Q: A tryptophan, with its broad indole ring, sits on a helix at this site of the ribosomal-protein-serine acetyltransferase from Agreia. The target sequence is MTFRIDSSFLPVDLGGGASLVLRDLDTVDEMLALTERNLGRLRKWEHWAHAEQTREALAAYTTWLVSQYSLGYAVPAAIRLDDQLVGAVTARTDSYSLVTELGFWIDGAFEGRGLVGRASAALVHRLQNAGAPRIEIKTSVQNDRSRRVAERLGFVHEGTLRSALQVGDTRHDLAVYSWVPLTDQ

The starting binder, a 63-residue miniprotein, is MELTKEQKKELFKELYALLKERKENKDKADYSVSRFLDKFDAILEKFGLSNEDAKELFKGYQW

In silico complex, binder last:
């Protein structure tokens, strides 16, 4: 009994001109520009936003993501709206525990439209249908937007891990949200 | 897995070149996902990295 992400997870039509597309060479430059113009907001919550933002680093990371998608251990999606990239949703599965962690962010100009929620729901539904044994969303306790996404997805707030998240040179308490399959009779 | 700054730059350059190669070939009849993965593994081995080392390296780049 194994859970495995496969190559049919992407692309996904979200309707209304929105979709999820595989991150690849064609997305590198646009994702870099998107990241750069949102860096101040991202650095509040995301430790990775404190790393050097170079084309070479993003391309290397994208190559790694594609390798993981090919192996069935990641779904590295960009959120596309009307032919422009506006955000990212990534699922990463630990090959040993089979636990999948979901990460997401969106351009500040596109917040408040429910788009992250729709993108995340579409990816979560695919993971659930593929037999994922546990899906997690972990975020700073102070990140109200991300916490609301988890709550609207119906994830259970399992608790808070004290000082468990590094963000730049600071530590945040980490809110843990999860979904697990229901036990049927 | 303690790569110098220069080693990291070279690793990233090689991975970028691999991504370009994939784009150029992925729609061709003789394209092979396993060849892509073999080349990815070969690049890691050149820098003394296991797949687990790469996983840890890229945790800091979770864009």
């Amino acid at each position: 009994m194994t859970f495995r992400i496969d190559s049919s997870f992407l692309p996904v039509d979200l309707g209304g001109g929105a979709s999820l597309v595989l991150r690849d060479l064609d997305t590198v430059d646009e994702m870099l520009a998107l990241t750069e113009r949102n860096l101040g907001r991202l650095r509040k919550w995301e430790h990775w936003a404190h790393a050097e933002q170079t084309r070479e680093a993003l391309a290397a990371y994208t190559t790694w993501l594609v390798s993981q998608y090919s192996l069935g251990y990641a779904v590295p999606a960009a959120i596309r709206l009307d032919d422009q990239l506006v955000g990212a949703v990534t699922a990463r599965t630990d090959s040993y525990s089979l636990v999948t962690e979901l990460g997401f962010w969106i351009d500040g100009a596109f917040e408040g439209r429910g788009l992250v929620g729709r993108a995340s729901a579409a990816l979560v539904h695919r993971l659930q249908n593929a037999g994922a044994p546990r899906i997690e969303i972990k975020t700073s306790v102070q990140n109200d937007r991300s916490r609301r996404v988890a709550e609207r997805l119906g994830f259970v707030h399992e608790g808070t891990l004290r000082s468990a998240l590094q963000v730049g040179d600071t530590r945040h308490d980490l809110a843990v949200y999860s979904w697990v399959p229901l036990t049927d009779q | 897995m303690e790569l110098t700054k220069e080693q990291k730059k070279e690793l990233f350059k090689e991975l970028y070149a691999l991504l370009k190669e994939r784009k150029e070939n992925k729609d061709k009849a003789d394209y092979s996902v396993s060849r892509f993965l073999d080349k990815f593994d070969a690049i890691l081995e050149k820098f003394g990295l296991s797949n687990e080392d790469a996983k840890e390296l890229f945790k800091g780049y979770q864009w």

How does it sit?

A: Its three helices and tail lie around the target helix carrying that tryptophan, Trp64. All structures and binding effects here are inferred by computation, not observed.

Q: Call the best binder so far the parent. Is it correct that its Leu19Val/Phe40Trp mutant outperforms it?

A: Incorrect; it is predicted to underperform badly. In the parent, Leu19 on the first helix rests against target Leu25, Thr62 and Thr63, and Phe40 on the second against target Thr63, Trp64 and Ser67. The mutant has no reliable placement, so neither substitution can be singled out.

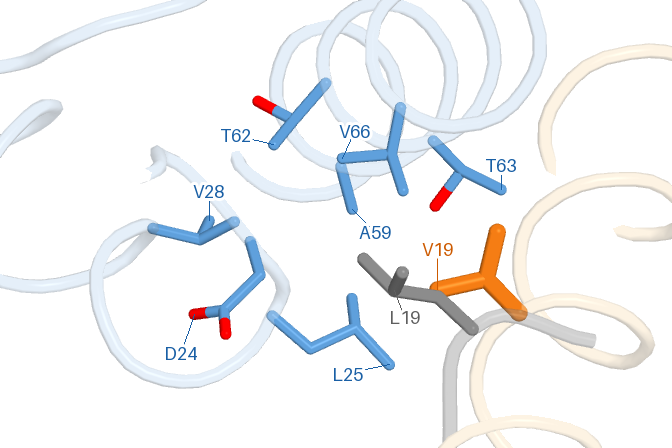
Leu19Val near target Leu25, Thr62 and Thr63, with the old side chain gray, the new one orange and target residues blue. These views use one predicted model apiece and draw its polar contacts as dashes; some don't hold up in repeat predictions, and the text doesn't count them.

Q: Is Leu15Phe/Leu19Ala/Lys23Thr expected to bind less well than the parent?

A: Yes, much weaker binding is predicted. Along the first helix, Phe15 lacks leucine's backbone hydrogen bond to target Thr63, Ala19 reaches only target Leu25, and Thr23 gives up a salt bridge to target Asp26. New salt bridges form nearby, but apparently cannot offset the losses.

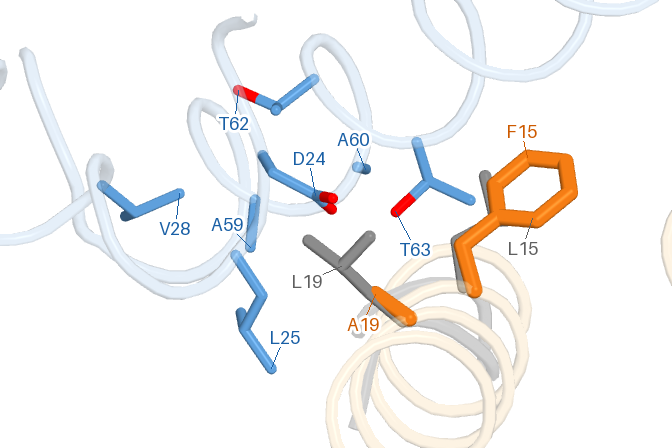
Leu19Ala and Leu15Phe near target Leu25, Ala60, Thr62 and Thr63.

Q: How is binding affected by Leu19Phe/Phe58Ile?

A: Very negatively, in the prediction. The parent's Phe58, on the third helix, lies against target Ala60, Tyr61 and Trp64. Removing that ring while adding one at position 19 may spoil both fits, but the mutant's placement is too uncertain to tell.

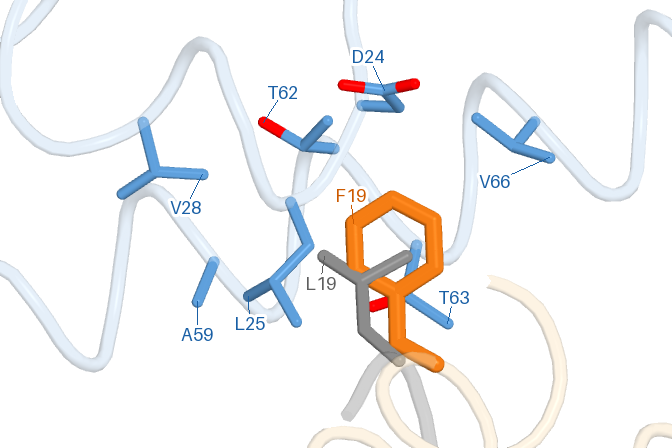
Leu19Phe near target Leu25, Thr62 and Thr63.

Q: If Leu15Pro/Arg22Leu/Lys55Ile were the only difference from the parent, would binding stay the same?

A: No, it is expected to fall sharply. Leu22 only grazes target Val66, which arginine lay against, and Ile55 on the third helix loses the salt bridge to target Asp94. Pro15 keeps leucine's contacts, though proline tends to strain a helix.

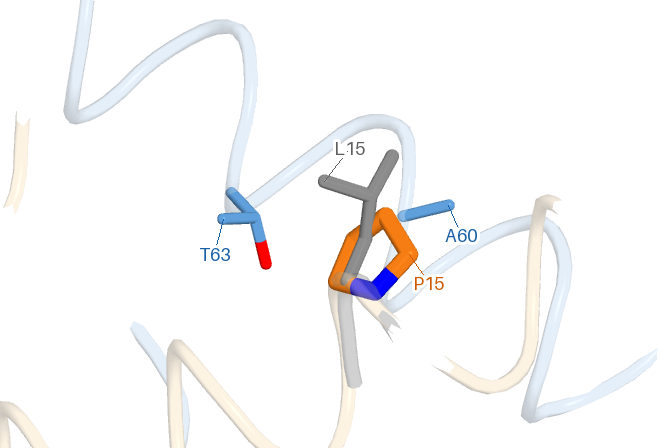
Leu15Pro beside target Ala60 and Thr63.

Q: Does Tyr61Phe/Gln62Gly weaken or strengthen binding?

A: It strengthens predicted binding, and this mutant becomes the parent. In the binder's tail, Phe61 still lies against target Ala57 and Tyr61, but without the earlier backbone hydrogen bond. Gly62 trades glutamine's contacts, including those with target Trp48, for backbone hydrogen bonds to target Tyr61 and Arg92. Binder Arg22 also gains a salt bridge to target Asp24. Glycine's flexibility may let the tail settle better, though neither substitution is tested alone.

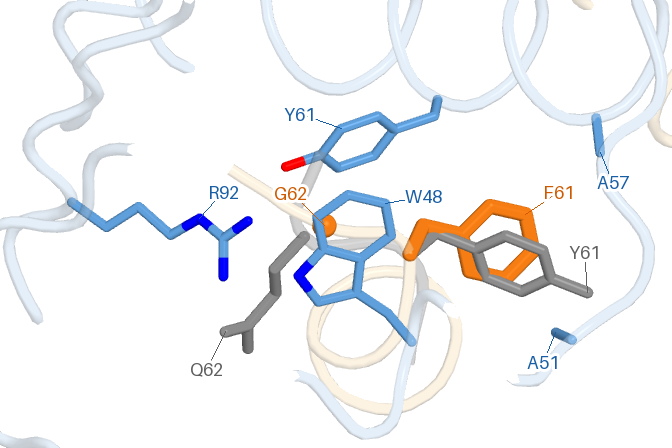
Gln62Gly and Tyr61Phe near target Trp48, Ala57, Tyr61 and Arg92.

Q: Is it correct that Arg22Phe/Trp63Asn outperforms this new parent?

A: Incorrect; it is predicted to underperform. Phe22 keeps target Val66 but loses the salt bridge. The parent's terminal Trp63 now lies on the target's strands, against Thr90, Arg92, Glu101, Leu102 and Gly103. Asn63 turns instead toward target Trp48, Leu58 and Tyr61, and hydrogen bonds to target Arg23 and Thr35. Those bonds may be poor compensation for a large ring's coverage.

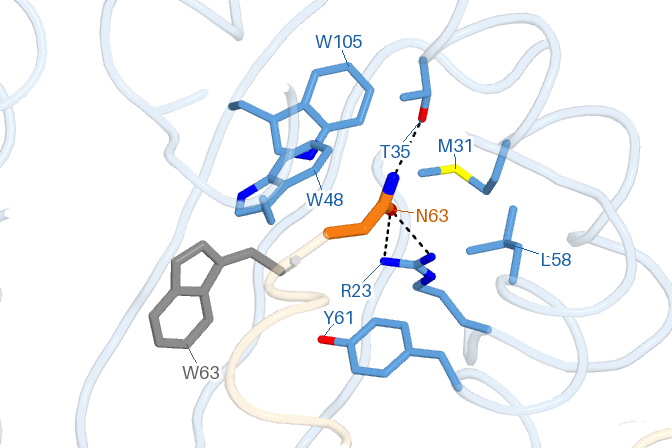
Trp63Asn near target Arg23, Thr35, Trp48, Leu58 and Tyr61.

Q: Is Leu19Val/Phe61Trp predicted to bind less well?

A: Yes, far weaker binding is expected. The shorter Val19 no longer reaches target Thr62, and binder Phe36 slips off target Thr63. Trp61 keeps its neighbours and adds a backbone hydrogen bond to target Arg92, so the visible losses point toward valine, without proving it responsible.

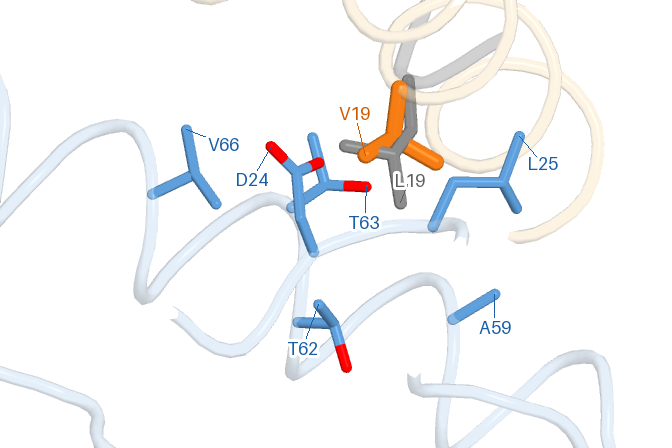
Leu19Val near target Leu25, Thr62 and Thr63.

Q: How is binding affected by Lys20Pro/Lys55Glu/Phe58Tyr?

A: The modelled effect is strongly negative. Pro20 still touches target Leu25 but may distort the first helix. Glu55 puts a negative charge near target Asp94, where lysine made a salt bridge. Tyr58 keeps phenylalanine's contacts while bringing a hydroxyl into largely nonpolar surroundings. Any of these could contribute.

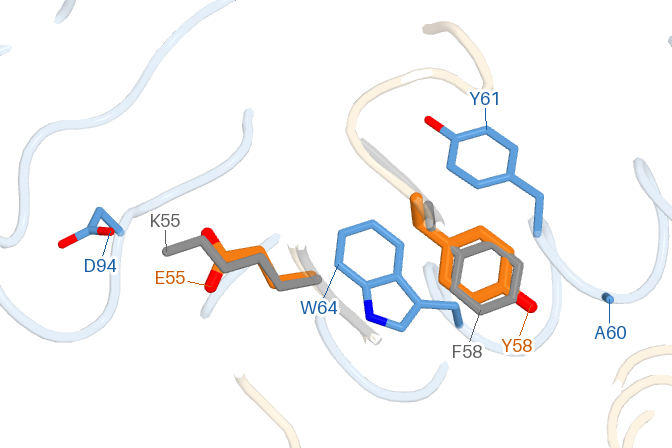
Phe58Tyr and Lys55Glu near target Ala60, Tyr61, Trp64 and Asp94.

Q: With Phe12Met/Leu19Asn/Ala54Arg as the only difference, would binding stay the same?

A: No, it is predicted to decrease. The binder shifts, and Met12 on the first helix leaves target Ala57 and Ala60 for Arg55 and Ala59. Asn19 hydrogen bonds to target Thr63 but loses Thr62, suggesting that a polar group does not replace leucine's fit. Arg54, like alanine, only brushes target Trp64.

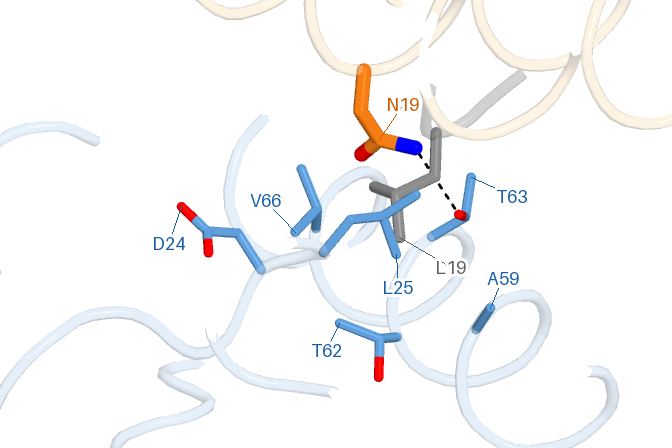
Leu19Asn near target Leu25, Thr62 and Thr63.

Q: Does Tyr16Trp/Lys55Ile/Phe58His weaken or strengthen binding?

A: It greatly weakens computed binding. Trp16 on the first helix reaches target Val28 but loses tyrosine's hydrogen bond to target Arg55. Ile55 cannot pair with target Asp94, and the smaller, more polar His58 loses target Ala60. Binder Phe12 leaves that alanine too, so the fit seems disturbed in several places.

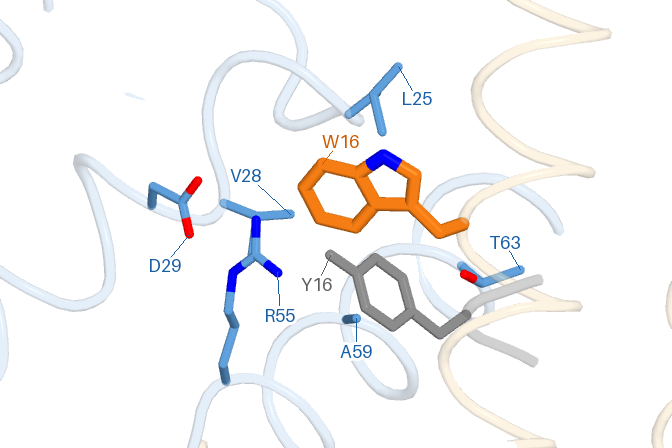
Tyr16Trp near target Leu25, Val28, Arg55 and Ala59.

Q: Is it correct that Lys23Thr/Lys55Asp outperforms the parent?

A: Incorrect; predicted performance is on par, and the parent stays. The salt bridges to target Asp26 and Asp94 disappear, but Thr23 hydrogen bonds to target Asp24, and Asp55 to target Trp64. These bonds may compensate. Neither salt bridge looks indispensable, so losing the one to Asp94 is unlikely to explain the earlier drops by itself.

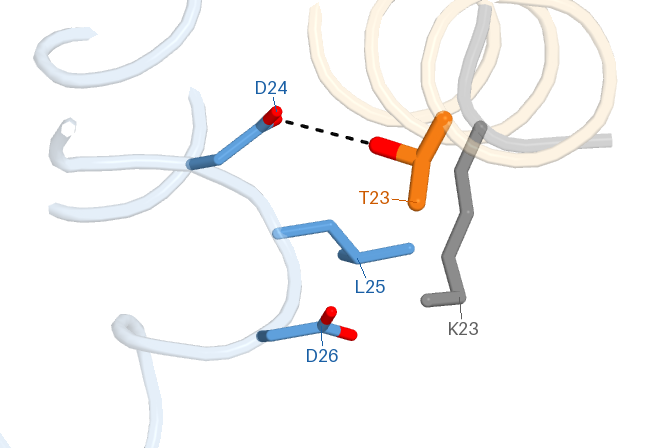
Lys23Thr beside target Asp24, Leu25 and Asp26.

Q: Would Leu37His/Ala54Trp be expected to bind less well?

A: Yes, considerably weaker binding is predicted. On the second helix, His37 keeps target Ser67 and Leu71 but loses Ser70. On the third, Trp54 reaches target Tyr61, Trp64 and Arg92, while neighbouring binder Lys55 loses both Trp64 and Asp94. The added bulk may displace existing contacts as it makes its own.

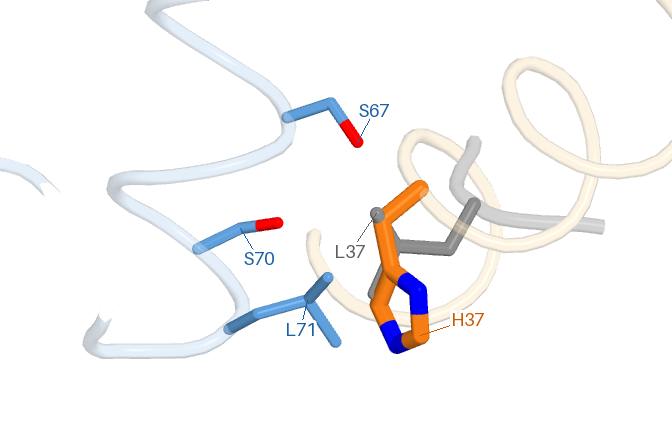
Leu37His beside target Ser67, Ser70 and Leu71.

Q: How is binding affected by Phe36Thr/Gly60Tyr/Phe61Met?

A: Negatively, according to the prediction. The parent's Phe36, on the second helix, covers target Thr63, Val66 and Ser67, whereas the small Thr36 makes no lasting contact. That is the clearest loss. In the tail, Tyr60 hardly meets target Trp48, and Met61 keeps phenylalanine's neighbours.

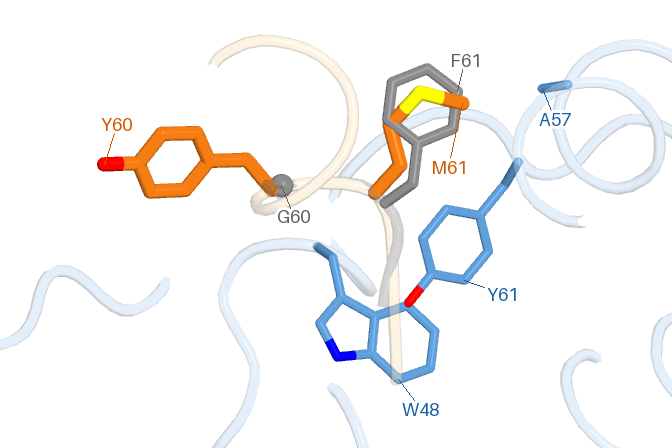
Phe61Met and Gly60Tyr near target Trp48, Ala57 and Tyr61.

Q: If Leu19Val/Lys55Phe were the only difference, would binding stay the same?

A: No, a large decrease is expected. Val19 again falls short of target Thr62, and Phe55 touches target Trp64 without pairing with Asp94. Binder Phe40 also loses target Thr63. Valine at 19 has now fared badly with different partners, which suggests that its short, branched shape fits poorly.

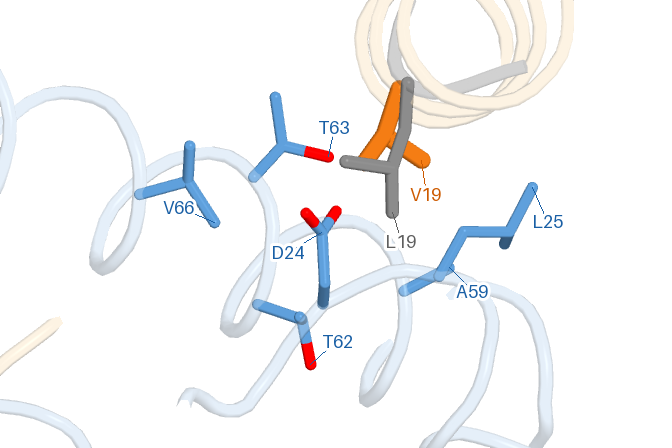
Leu19Val near target Leu25, Thr62 and Thr63.

Q: Does Leu18Lys/Phe58Leu weaken or strengthen binding?

A: It weakens predicted binding severely, leaving no dependable placement. The parent's Leu18, on the first helix, only skims target Thr63, while Phe58 is well seated against target Tyr61 and Trp64. Losing the ring is a plausible cause, although lysine could also unsettle the binder's fold.

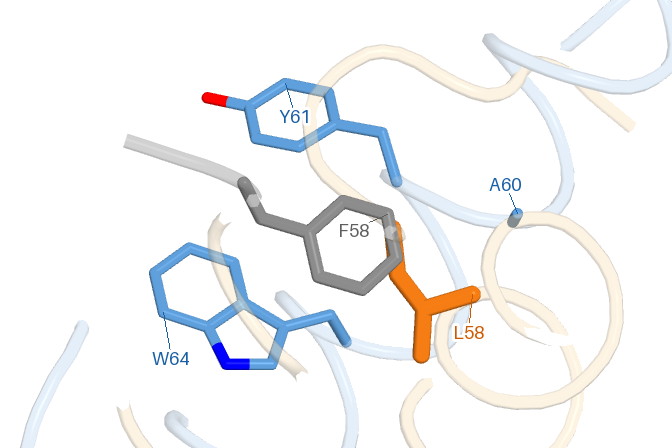
Phe58Leu, with the mutant laid onto the parent's pose, beside target Ala60, Tyr61 and Trp64.

Q: Is it correct that Arg22Phe/Lys23Thr/Phe40Tyr outperforms the parent?

A: Correct; it is predicted to do better and becomes the parent. Phe22 gives up its position's salt bridge but spans target Leu22, Asp24 and Val66. Thr23 likewise trades a salt bridge for a close fit against target Asp24, Leu25 and Asp26, hydrogen bonding to the Leu25 backbone. Binder Lys26 now pairs with target Asp24, and binder Leu19 gains neighbours. Tyr40 keeps only target Ser67. Tighter packing at the first helix's end may explain the gain, but Phe22 and Thr23 each also appear in mutants predicted to fare worse, so the credit belongs to the combination.

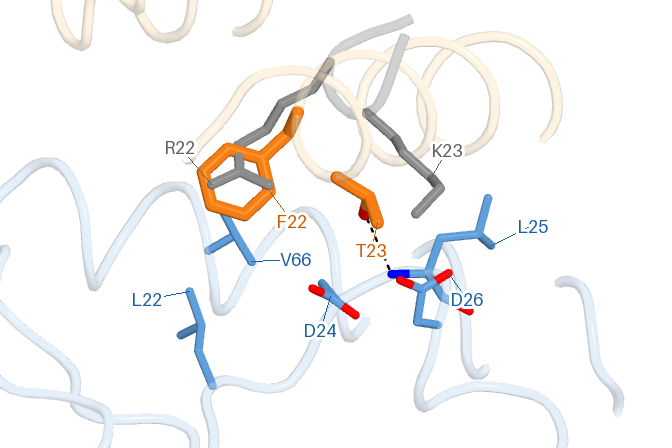
Lys23Thr and Arg22Phe near target Leu22, Asp24, Leu25, Asp26 and Val66.

Q: Is Leu19Met/Phe61Met expected to bind less well than that parent?

A: Yes, weaker binding is predicted. Met19 gains target Val66 but loses Ala59 and Thr62, and binder Thr23 loses target Asp24. Met61 keeps the same neighbours, though without a flat ring to set against target Tyr61. Nonpolar character alone seems insufficient for at least one of these positions.

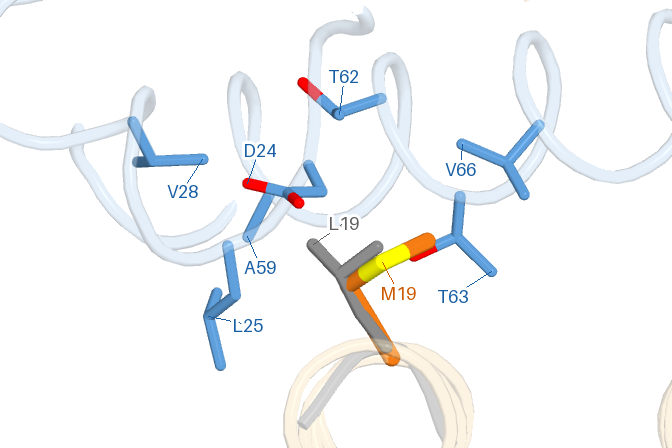
Leu19Met near target Leu25, Ala59, Thr62, Thr63 and Val66.

Q: Which design is best overall?

A: The one carrying Arg22Phe/Lys23Thr/Phe40Tyr/Tyr61Phe/Gln62Gly, which has a confidently modelled interface and is predicted to bind better than the start. Its sequence is MELTKEQKKELFKELYALLKEFTENKDKADYSVSRFLDKYDAILEKFGLSNEDAKELFKGFGW

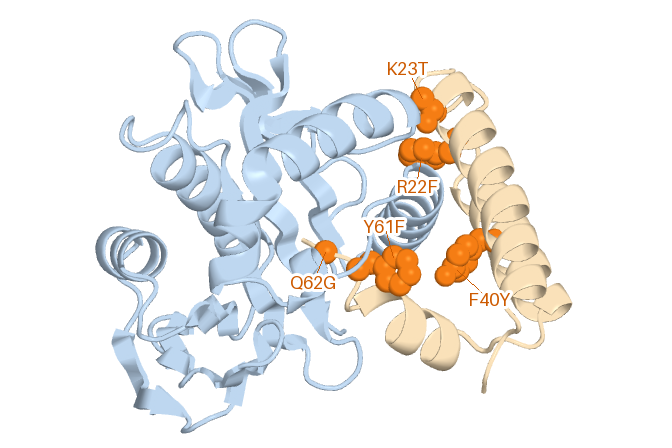
The whole final complex, with the target pale blue, the binder pale orange and side chains that differ from the start as orange spheres.

Q: What does this target want from a binder?

A: The predictions favor well-fitted nonpolar side chains along the target helix from Glu56 to Leu71. Binder Leu19, between target Leu25 and Thr62, and binder Phe58, against target Tyr61 and Trp64, stand out: every mutant replacing either fares worse, although always with other substitutions present. Binder Phe12, Leu15, Tyr16, Phe36 and Leu37 complete that surface.

At the edges, the predictions favor binder Phe22 and Thr23 near target Asp24, together with Tyr40. In the tail they favor Phe61, a flexible Gly62 that hydrogen bonds through its backbone, and a large Trp63 ring on the target's strands. Binder Lys55 suits target Asp94, though its salt bridge appears replaceable.

They argue against reshaping binder positions 19 and 58, placing proline in the first helix, shrinking Phe36 or Trp63, and crowding target Trp64 with bulk at binder position 54.